# Reading the interface between a minibinder and a bacterial metallopeptidase family protein

A tyrosine projects from a helix of the target, a bacterial metallopeptidase family protein, and hydrogen-bonds to both the backbone and a side chain of an 82-residue minibinder. The rest of the site mixes hydrophobic and charged residues. All the structures and binding outcomes here are computed by a model, and none has been measured.

Target sequence: MAYRPRHDPISPEAFAQLVQQAIADLPPPYAKLMESIAVVVEEEPPAEVLRDLEMDSEDDLLGLYQGHSLADESFFRPGGEPPPQISIYRGPILRLCETPEEVIQEVYDTVVHELGHHVGLGDEEMPY

Starting binder: SNYHIDPEKFRGEGGKALKEIAKHPDPYTPKPYIDIVVQLVEDMYRRNPEGPIDEEQFERDLEALRKEAERLAKEAEEEAAQ

The predicted pose of the binder on its target:
């Protein structure tokens, strides 16, 4: 069985509320940075994304940052560029977690991790 | 084992961001960016420690990170002024 939560699944609508709550709970410096970042909830990472990242399992990708970071020279150019985007993947997160508390914590940690990419941190520079 | 921040790993991408910020005359200064990055790193390590944190060493590592970021920002400002 590919997906079987141990409790009633958190609906897409309830999950989106948890993501918005995580953003609202960010300390003010982080919350200000989020104002320029599009945040979307998707059910699963697209196959082309997994392929481009050379990942074997969709369960390995909980979120994704797409766009230029503060480390990129082009980030500071005026106009034209779409905002960066953070994707939060509901399926993988729910499959990783056994309790609603774990989901809340994982959503928060995933949002913070992707915000790390916005400020130019690589995966090796973050503990998770 | 004890966990601590490795400033050498941070030096790469964070240093590039500081230099790009310093080149632009508008709204960011290296100091607000430095503060945000140092705080983000501290929060990540404290939220997900792989073991007990040695508080004295951790604070020394955070201070070393801050000093390195300030050094890079100063270098960027000097380069932009040439």
């Amino acid at each position: 069985m590919a997906y079987r939560p141990r409790h009633d699944p958190i609906s897409p609508e309830a999950f989106a509320q948890l993501v918005q709550q995580a953003i609202a709970d960010l300390p003010p410096p982080y919350a200000k940075l989020m104002e320029s970042i599009a945040v979307v909830v998707e059910e699963e990472p697209p196959a082309e994304v997994l392929r481009d990242l050379e990942m074997d399992s969709e369960d390995d990708l909980l979120g994704l940052y797409q766009g230029h970071s503060l480390a990129d020279e082009s980030f500071f150019r005026p106009g034209g560029e779409p905002p960066p985007q953070i994707s939060i993947y509901r399926g993988p997160i729910l499959r990783l977690c056994e309790t609603p508390e774990e989901v809340i914590q994982e959503v928060y940690d995933t949002v913070v991790h992707e915000l790390g990419h916005h400020v130019g941190l690589g995966d090796e520079e973050m503990p998770y | 084992s004890n966990y601590h921040i490795d400033p050498e790993k941070f030096r790469g991408e964070g240093g590039k961001a500081l230099k790009e910020i310093a080149k632009h005359p508008d709204p960011y200064t290296p100091k607000p960016y430095i503060d945000i990055v140092v705080q983000l790193v501290e929060d990540m390590y404290r939220r997900n420690p792989e073991g007990p944190i040695d508080e004295e060493q951790f604070e020394r590592d955070l201070e070393a990170l801050r000093k390195e970021a300030e050094r890079l920002a100063k270098e960027a400002e000097e380069e932009a002024a040439q």

That tyrosine, target Tyr30, meets the binder's helix 2, while helix 1 lies near target Ala71 and Leu121. Target residues are labelled as such, and all others belong to the binder. Each candidate is built on and compared with the working design, the best so far.

## Helix 2 and its surroundings

What does P25F/L40V do to the starting binder?

Prediction: binding is reduced. Loop residue Pro25 has no lasting target contact, whereas Leu40 in helix 2 rests against target Tyr30 and hydrogen-bonds to it through the backbone. The candidate cannot be placed reliably, so contacts do not reveal which replacement matters.

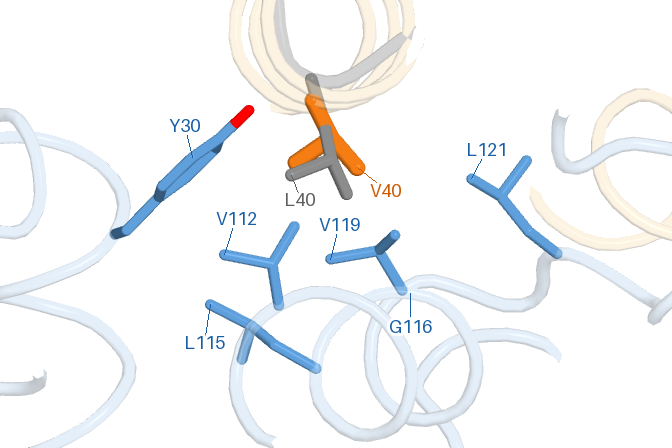
L40V is shown with the old side chain in gray, the new in orange, and target residues including Tyr30, Leu115 and Val119 in blue. Each close-up shows one of several predicted models, with close polar atoms joined by dashes; a bond that most other predictions lack is treated as absent in the text.

How does I21L/V41R fare?

Prediction: it scores below the working design. Ile21 in helix 1 only grazes target Phe76, as Val41 in helix 2 does target Leu121. A long, charged arginine may sit poorly beside that leucine, but the candidate's pose is too uncertain to tell.

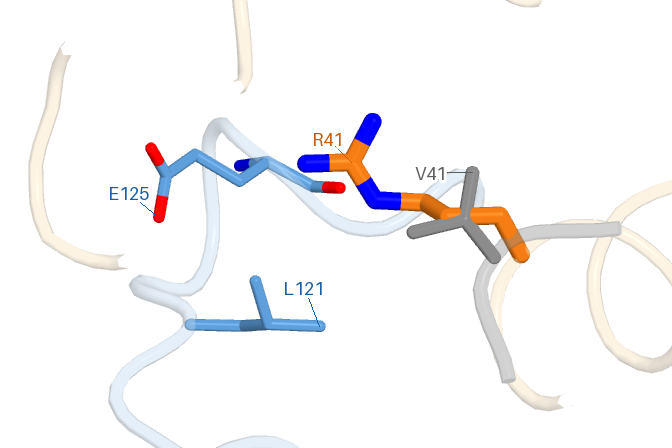
V41R is shown beside target Leu121 and Glu125.

What follows from Y33V/N48V?

Prediction: binding is greatly reduced. Tyr33 in helix 2 lies against target Leu70 and Val119, hydrogen-bonding to the latter's backbone, and loop residue Asn48 meets target Tyr128. Valine lacks tyrosine's reach and hydroxyl, a plausible cause, though the replacements come together and no dependable pose emerges.

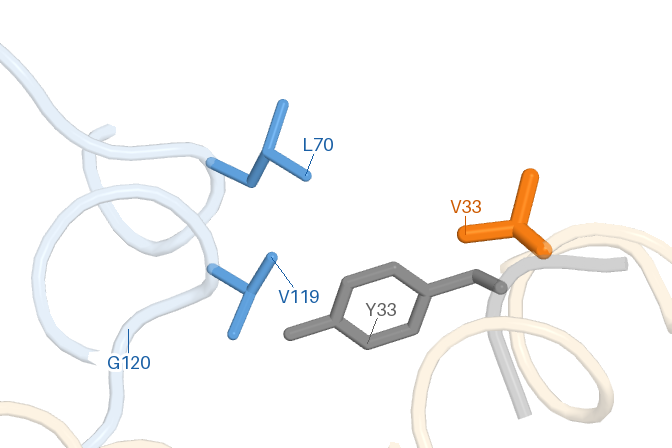
Y33V is laid onto the earlier design's pose, near target Leu70, Val119 and Gly120.

## Charged positions around the site

Does E13K/I21L make a difference in helix 1?

Prediction: binding is essentially unchanged. Glu13 rests against target Gly120, while Lys13 merely brushes target Gly120 and Glu125. Leu21 gives up a faint contact with target Phe76. Neither original side chain appears to contribute much, and the starting binder remains the working design.

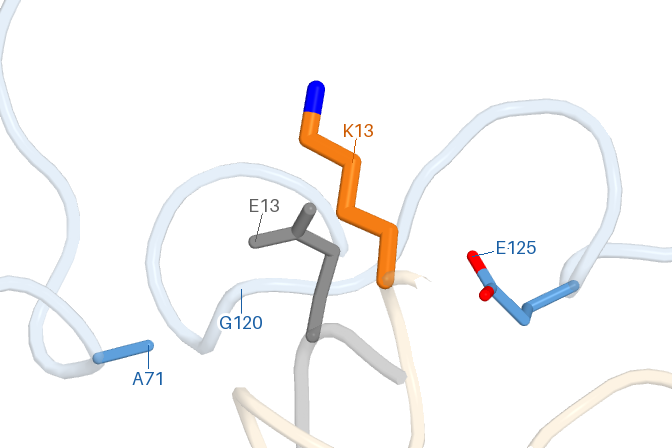
E13K is shown with target Ala71, Gly120 and Glu125.

What about P32E, early in helix 2?

Prediction: binding is greatly improved, and the replacement is carried forward. Pro32 has no steady partner, but Glu32 forms a salt bridge with target Lys32. That lysine also gains a hydrogen bond to the backbone of binder Pro27 and contact with binder Tyr28, while Leu40 reaches target Leu115. The charge pair probably helps seat the neighboring loop.

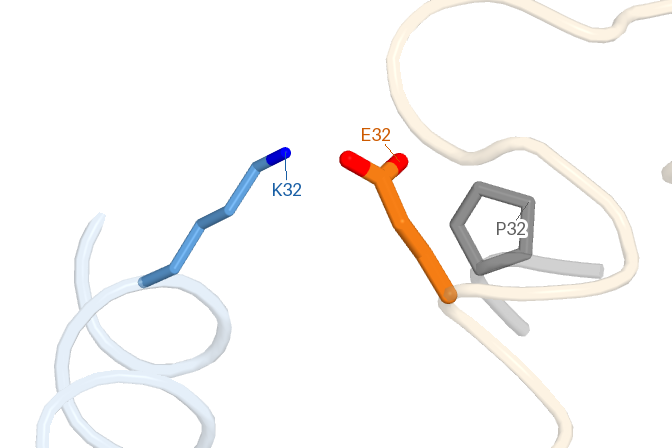
P32E is shown beside target Lys32.

Where does E20T/R47P rank?

Prediction: it scores about level and is not kept. In helix 1, Thr20 removes a negative charge close to target Glu73 and hydrogen-bonds to the backbone of target Ala71, while Lys23 and His24 gain polar links to target Glu73. In helix 2, Pro47 loses arginine's contact with target Tyr108 and salt bridge with target Asp109. Gains and losses may cancel.

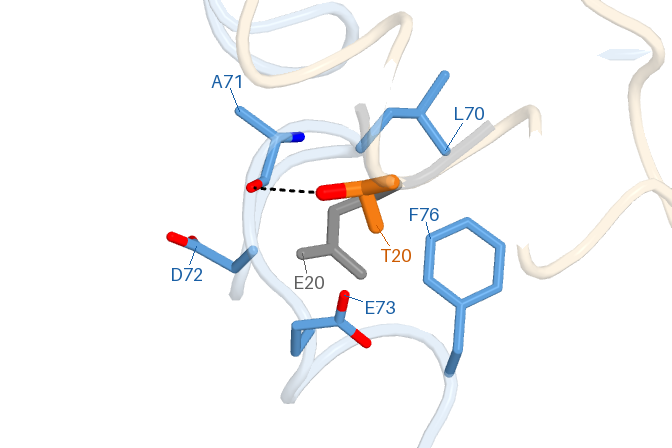
E20T is shown with target Ala71, Asp72, Glu73 and Phe76.

And E20W/M44L?

Prediction: the pair is tolerated, and the working design stands. Trp20 also removes the charge, spreading across target Ala71, Asp72, Glu73 and Phe76 and bonding to the alanine's backbone. In helix 2, Leu44 keeps methionine's contacts with target Val112, Met126 and Pro127 but trades target Tyr128 for target His113.

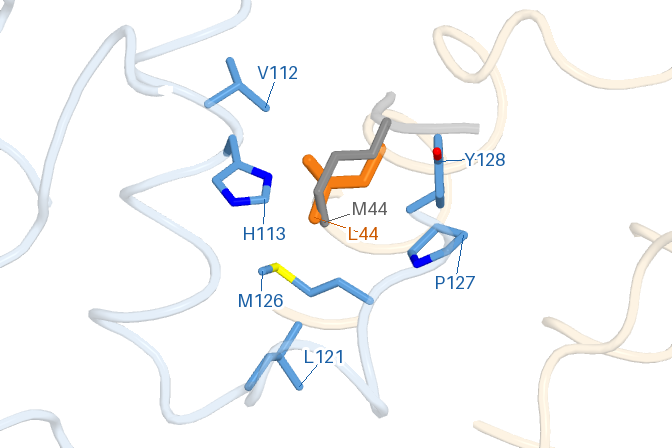
M44L is shown among target Val112, His113, Met126, Pro127 and Tyr128.

## Along the target's C-terminal stretch

What happens with F10Y/E13S in helix 1?

Prediction: binding is improved, and both replacements are kept. Phe10 hardly reaches target Glu125, whereas Tyr10 lies against target Leu121 and Glu125 and hydrogen-bonds to the glutamate's backbone. Ser13 exchanges contact with target Gly120 for a hydrogen bond to the same glutamate, and Lys9 gains one to the backbone of target Glu124. Hydroxyls seem to suit this acidic patch, though neither replacement can take sole credit.

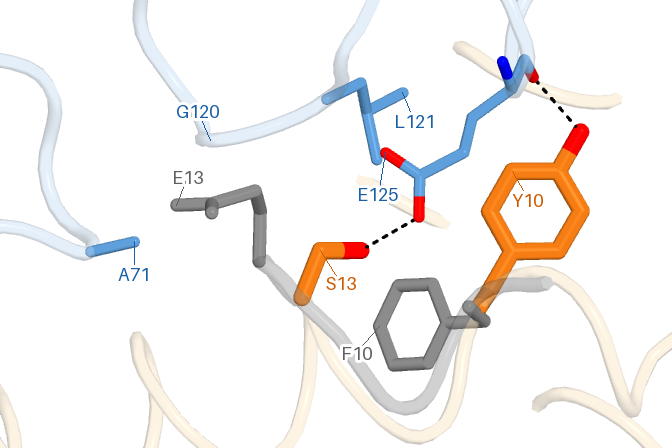
F10Y and E13S are shown with target Gly120, Leu121 and Glu125.

How does G14I/N48R compare?

Prediction: it scores above the working design and succeeds it. Position 14 in helix 1 has no steady target contact before or after. Arg48 retains asparagine's contact with target Tyr128 and adds salt bridges to target Glu106 and Asp109. Charge pairing is the likelier explanation, although replacing glycine could also steady helix 1.

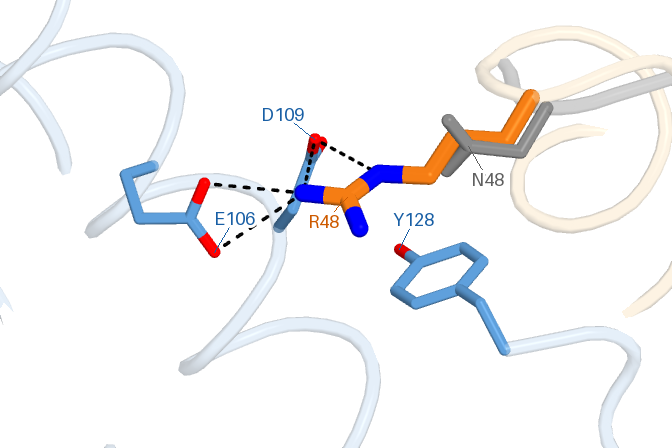
N48R is shown with target Glu106, Asp109 and Tyr128.

## The hydrophobic patch and the binder's connecting loop

What is the effect of K16E/L40M?

Prediction: binding is about the same, and neither is adopted. In helix 1, Glu16 loosens lysine's contact with target Ala71. Met40 preserves leucine's contacts with target Tyr30, Leu115 and Val119 but not target Val112, suggesting that another sizeable hydrophobic side chain can serve here.

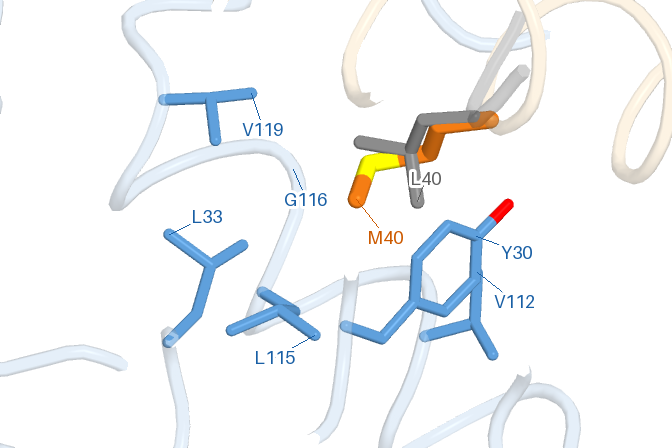
L40M is shown among target Tyr30, Val112, Leu115 and Val119.

Does H24N matter in the loop?

Prediction: it is tolerated without advantage, so His24 stays. Histidine and asparagine both lean on target Phe76, and the contact apparently needs no ring on the binder's side.

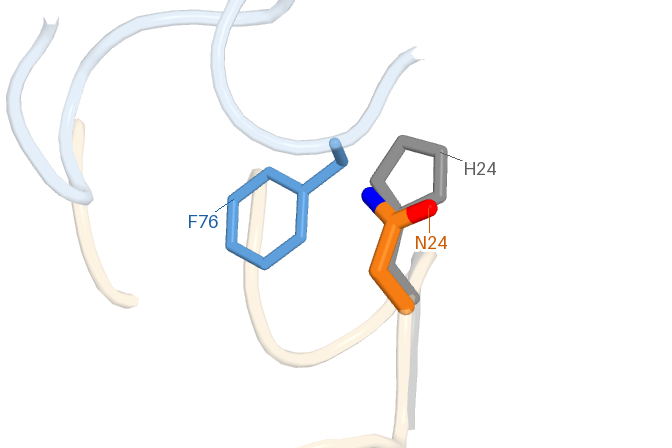
H24N is shown beside target Phe76.

Further along the loop, what does Y28V do?

Prediction: binding is effectively unchanged, and Tyr28 stays. Tyrosine covers target Lys32, Leu33 and Leu70, while valine only skims the leucines. Pro27 gains contact with target Leu70, which may compensate.

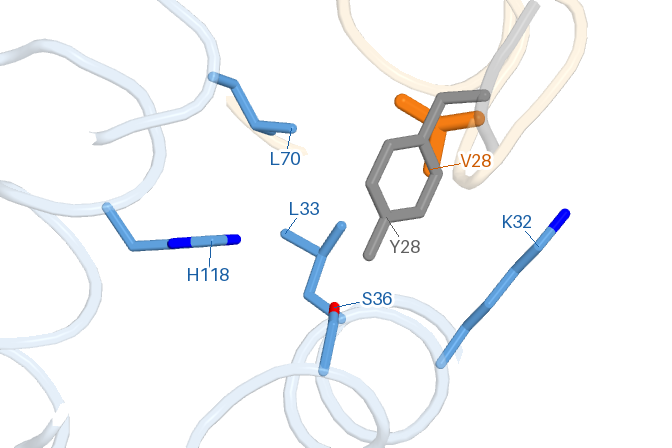
Y28V is shown with target Lys32, Leu33 and Leu70.

What of Y28S/L40V?

Prediction: the pair is damaging. Ser28 loses tyrosine's contacts. Val40 still meets target Tyr30 but not target Val112, Leu115 or Val119, and Met44 also parts from target Val112. Shortening both side chains probably leaves too much hydrophobic surface uncovered.

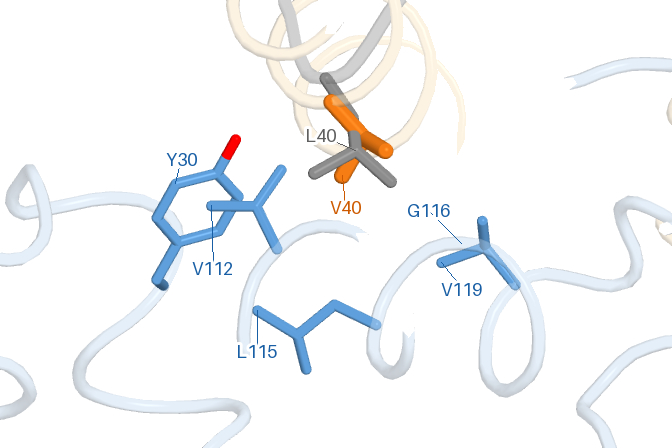
L40V is shown with target Tyr30, Val112, Leu115 and Val119.

How does the binder respond to D26S/K31E?

Prediction: it scores about level, and the working design stands. Loop position 26 grazes target Phe76 as either aspartate or serine, and position 31 in helix 2 finds no steady partner with either charge. Both seem peripheral.

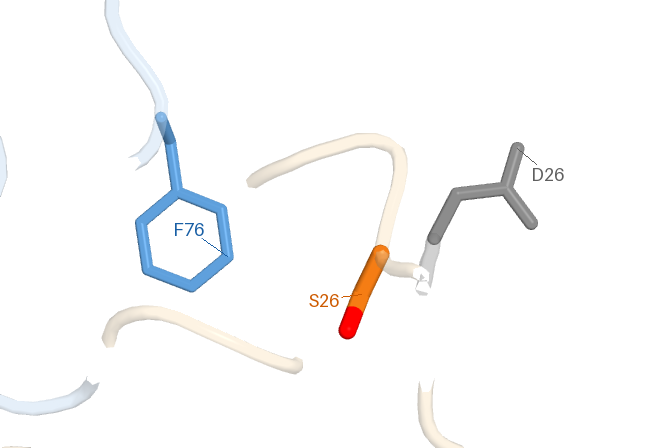
D26S is shown near target Phe76.

## The contact faces of both helices

What comes of S13E/Y33N?

Prediction: it scores far below the working design. Glu13 loses serine's hydrogen bond to target Glu125 and sets a like charge against it. Asn33 loses tyrosine's contacts with target Leu70 and Val119, including the backbone hydrogen bond, and Glu20 leaves target Asp72, Glu73 and Phe76. Both candidates lacking Tyr33 fall steeply, which implicates that residue without isolating it.

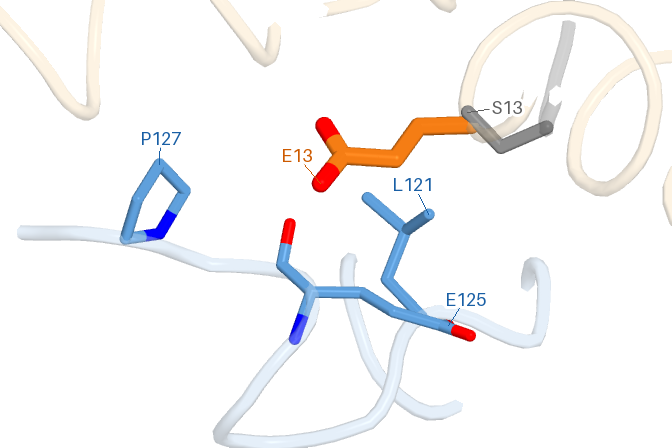
S13E is shown near target Leu121, Glu125 and Pro127, with the old binder laid onto the new pose.

Where does E20T/R47S land?

Prediction: binding is roughly unchanged, and the pair is set aside. Thr20 again bonds to the backbone of target Ala71, while Lys23 and His24 engage target Glu73. Ser47 gives up target Gln105 and Tyr108 and holds target Asp109 by a hydrogen bond in place of a salt bridge. This may be another even trade.

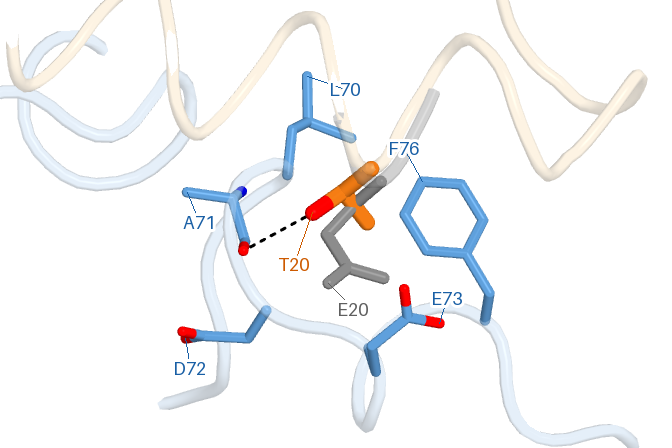
E20T is shown beside target Ala71, Glu73 and Phe76.

What does Q39A change in helix 2?

Prediction: it is tolerated, but Gln39 stays. Glutamine's contact with target Tyr30 gives way to alanine's with target Pro29, and the backbone hydrogen bonds from positions 39 and 40 to target Tyr30 disappear. New contacts may offset this, including Ile36 against target Tyr30 and a hydrogen bond from Asp43 to target Tyr108.

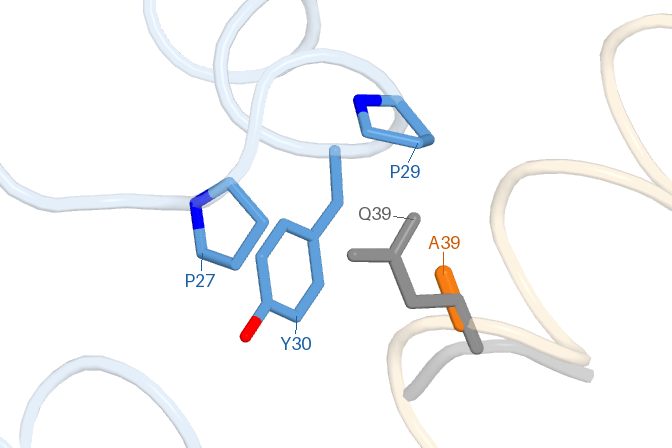
Q39A is shown with target Pro27, Pro29 and Tyr30.

How does L40V/R47S perform?

Prediction: it scores about level and is not adopted. Val40 keeps target Tyr30 and Val119 but loses target Val112 and Leu115. Ser47 trades the salt bridge to target Asp109 for a hydrogen bond and touches target Tyr128. Val37 and Asp43 pick up target Val119 and Val112 respectively, perhaps covering for the shorter side chain. Valine at position 40 is thus acceptable in some settings.

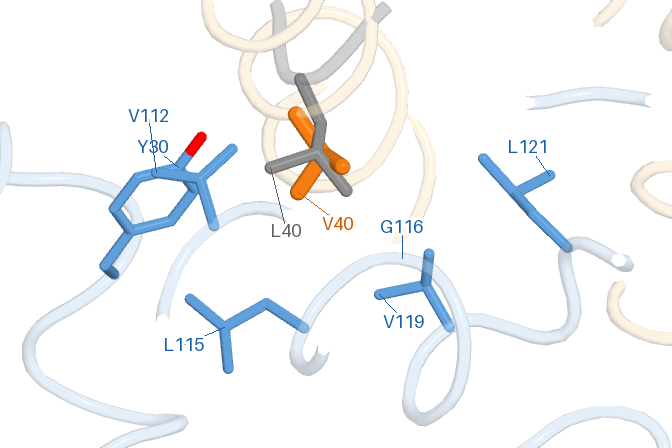
L40V is shown among target Tyr30, Val112, Leu115, Val119 and Leu121.

## The whole interface

The best design carries F10Y/E13S/G14I/P32E/N48R. Its predicted binding is greatly improved over the start, and its interface is modelled with confidence.

Final binder: SNYHIDPEKYRGSIGKALKEIAKHPDPYTPKEYIDIVVQLVEDMYRRRPEGPIDEEQFERDLEALRKEAERLAKEAEEEAAQ

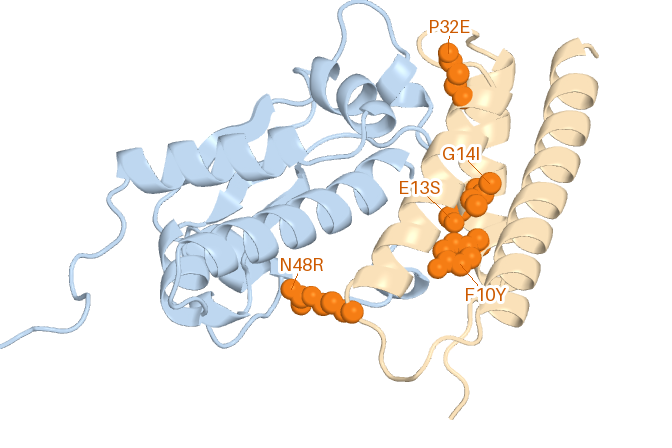
The final complex is shown with the target in pale blue, the binder in pale orange, and side chains that differ from the start as orange spheres.

What, then, does this target want? The predictions most clearly favor glutamate at binder position 32, opposite target Lys32. From paired replacements, they also favor arginine at 48 beside target Glu106 and Asp109, and hydroxyl-bearing side chains at 10 and 13 beside target Glu125.

Between these polar sites, they favor Tyr33 against target Leu70 and Val119, with hydrophobic side chains such as leucine or methionine at 40 and 44. Positions 24, 26, 31 and 39 accept the changes tried, as do 20 and 47 in combination.

The predictions argue against a small side chain at 33, against shortening 28 and 40 together, and, less certainly, against returning an acid to 13. P25F/L40V and I21L/V41R are also disfavored, although their causes remain unresolved.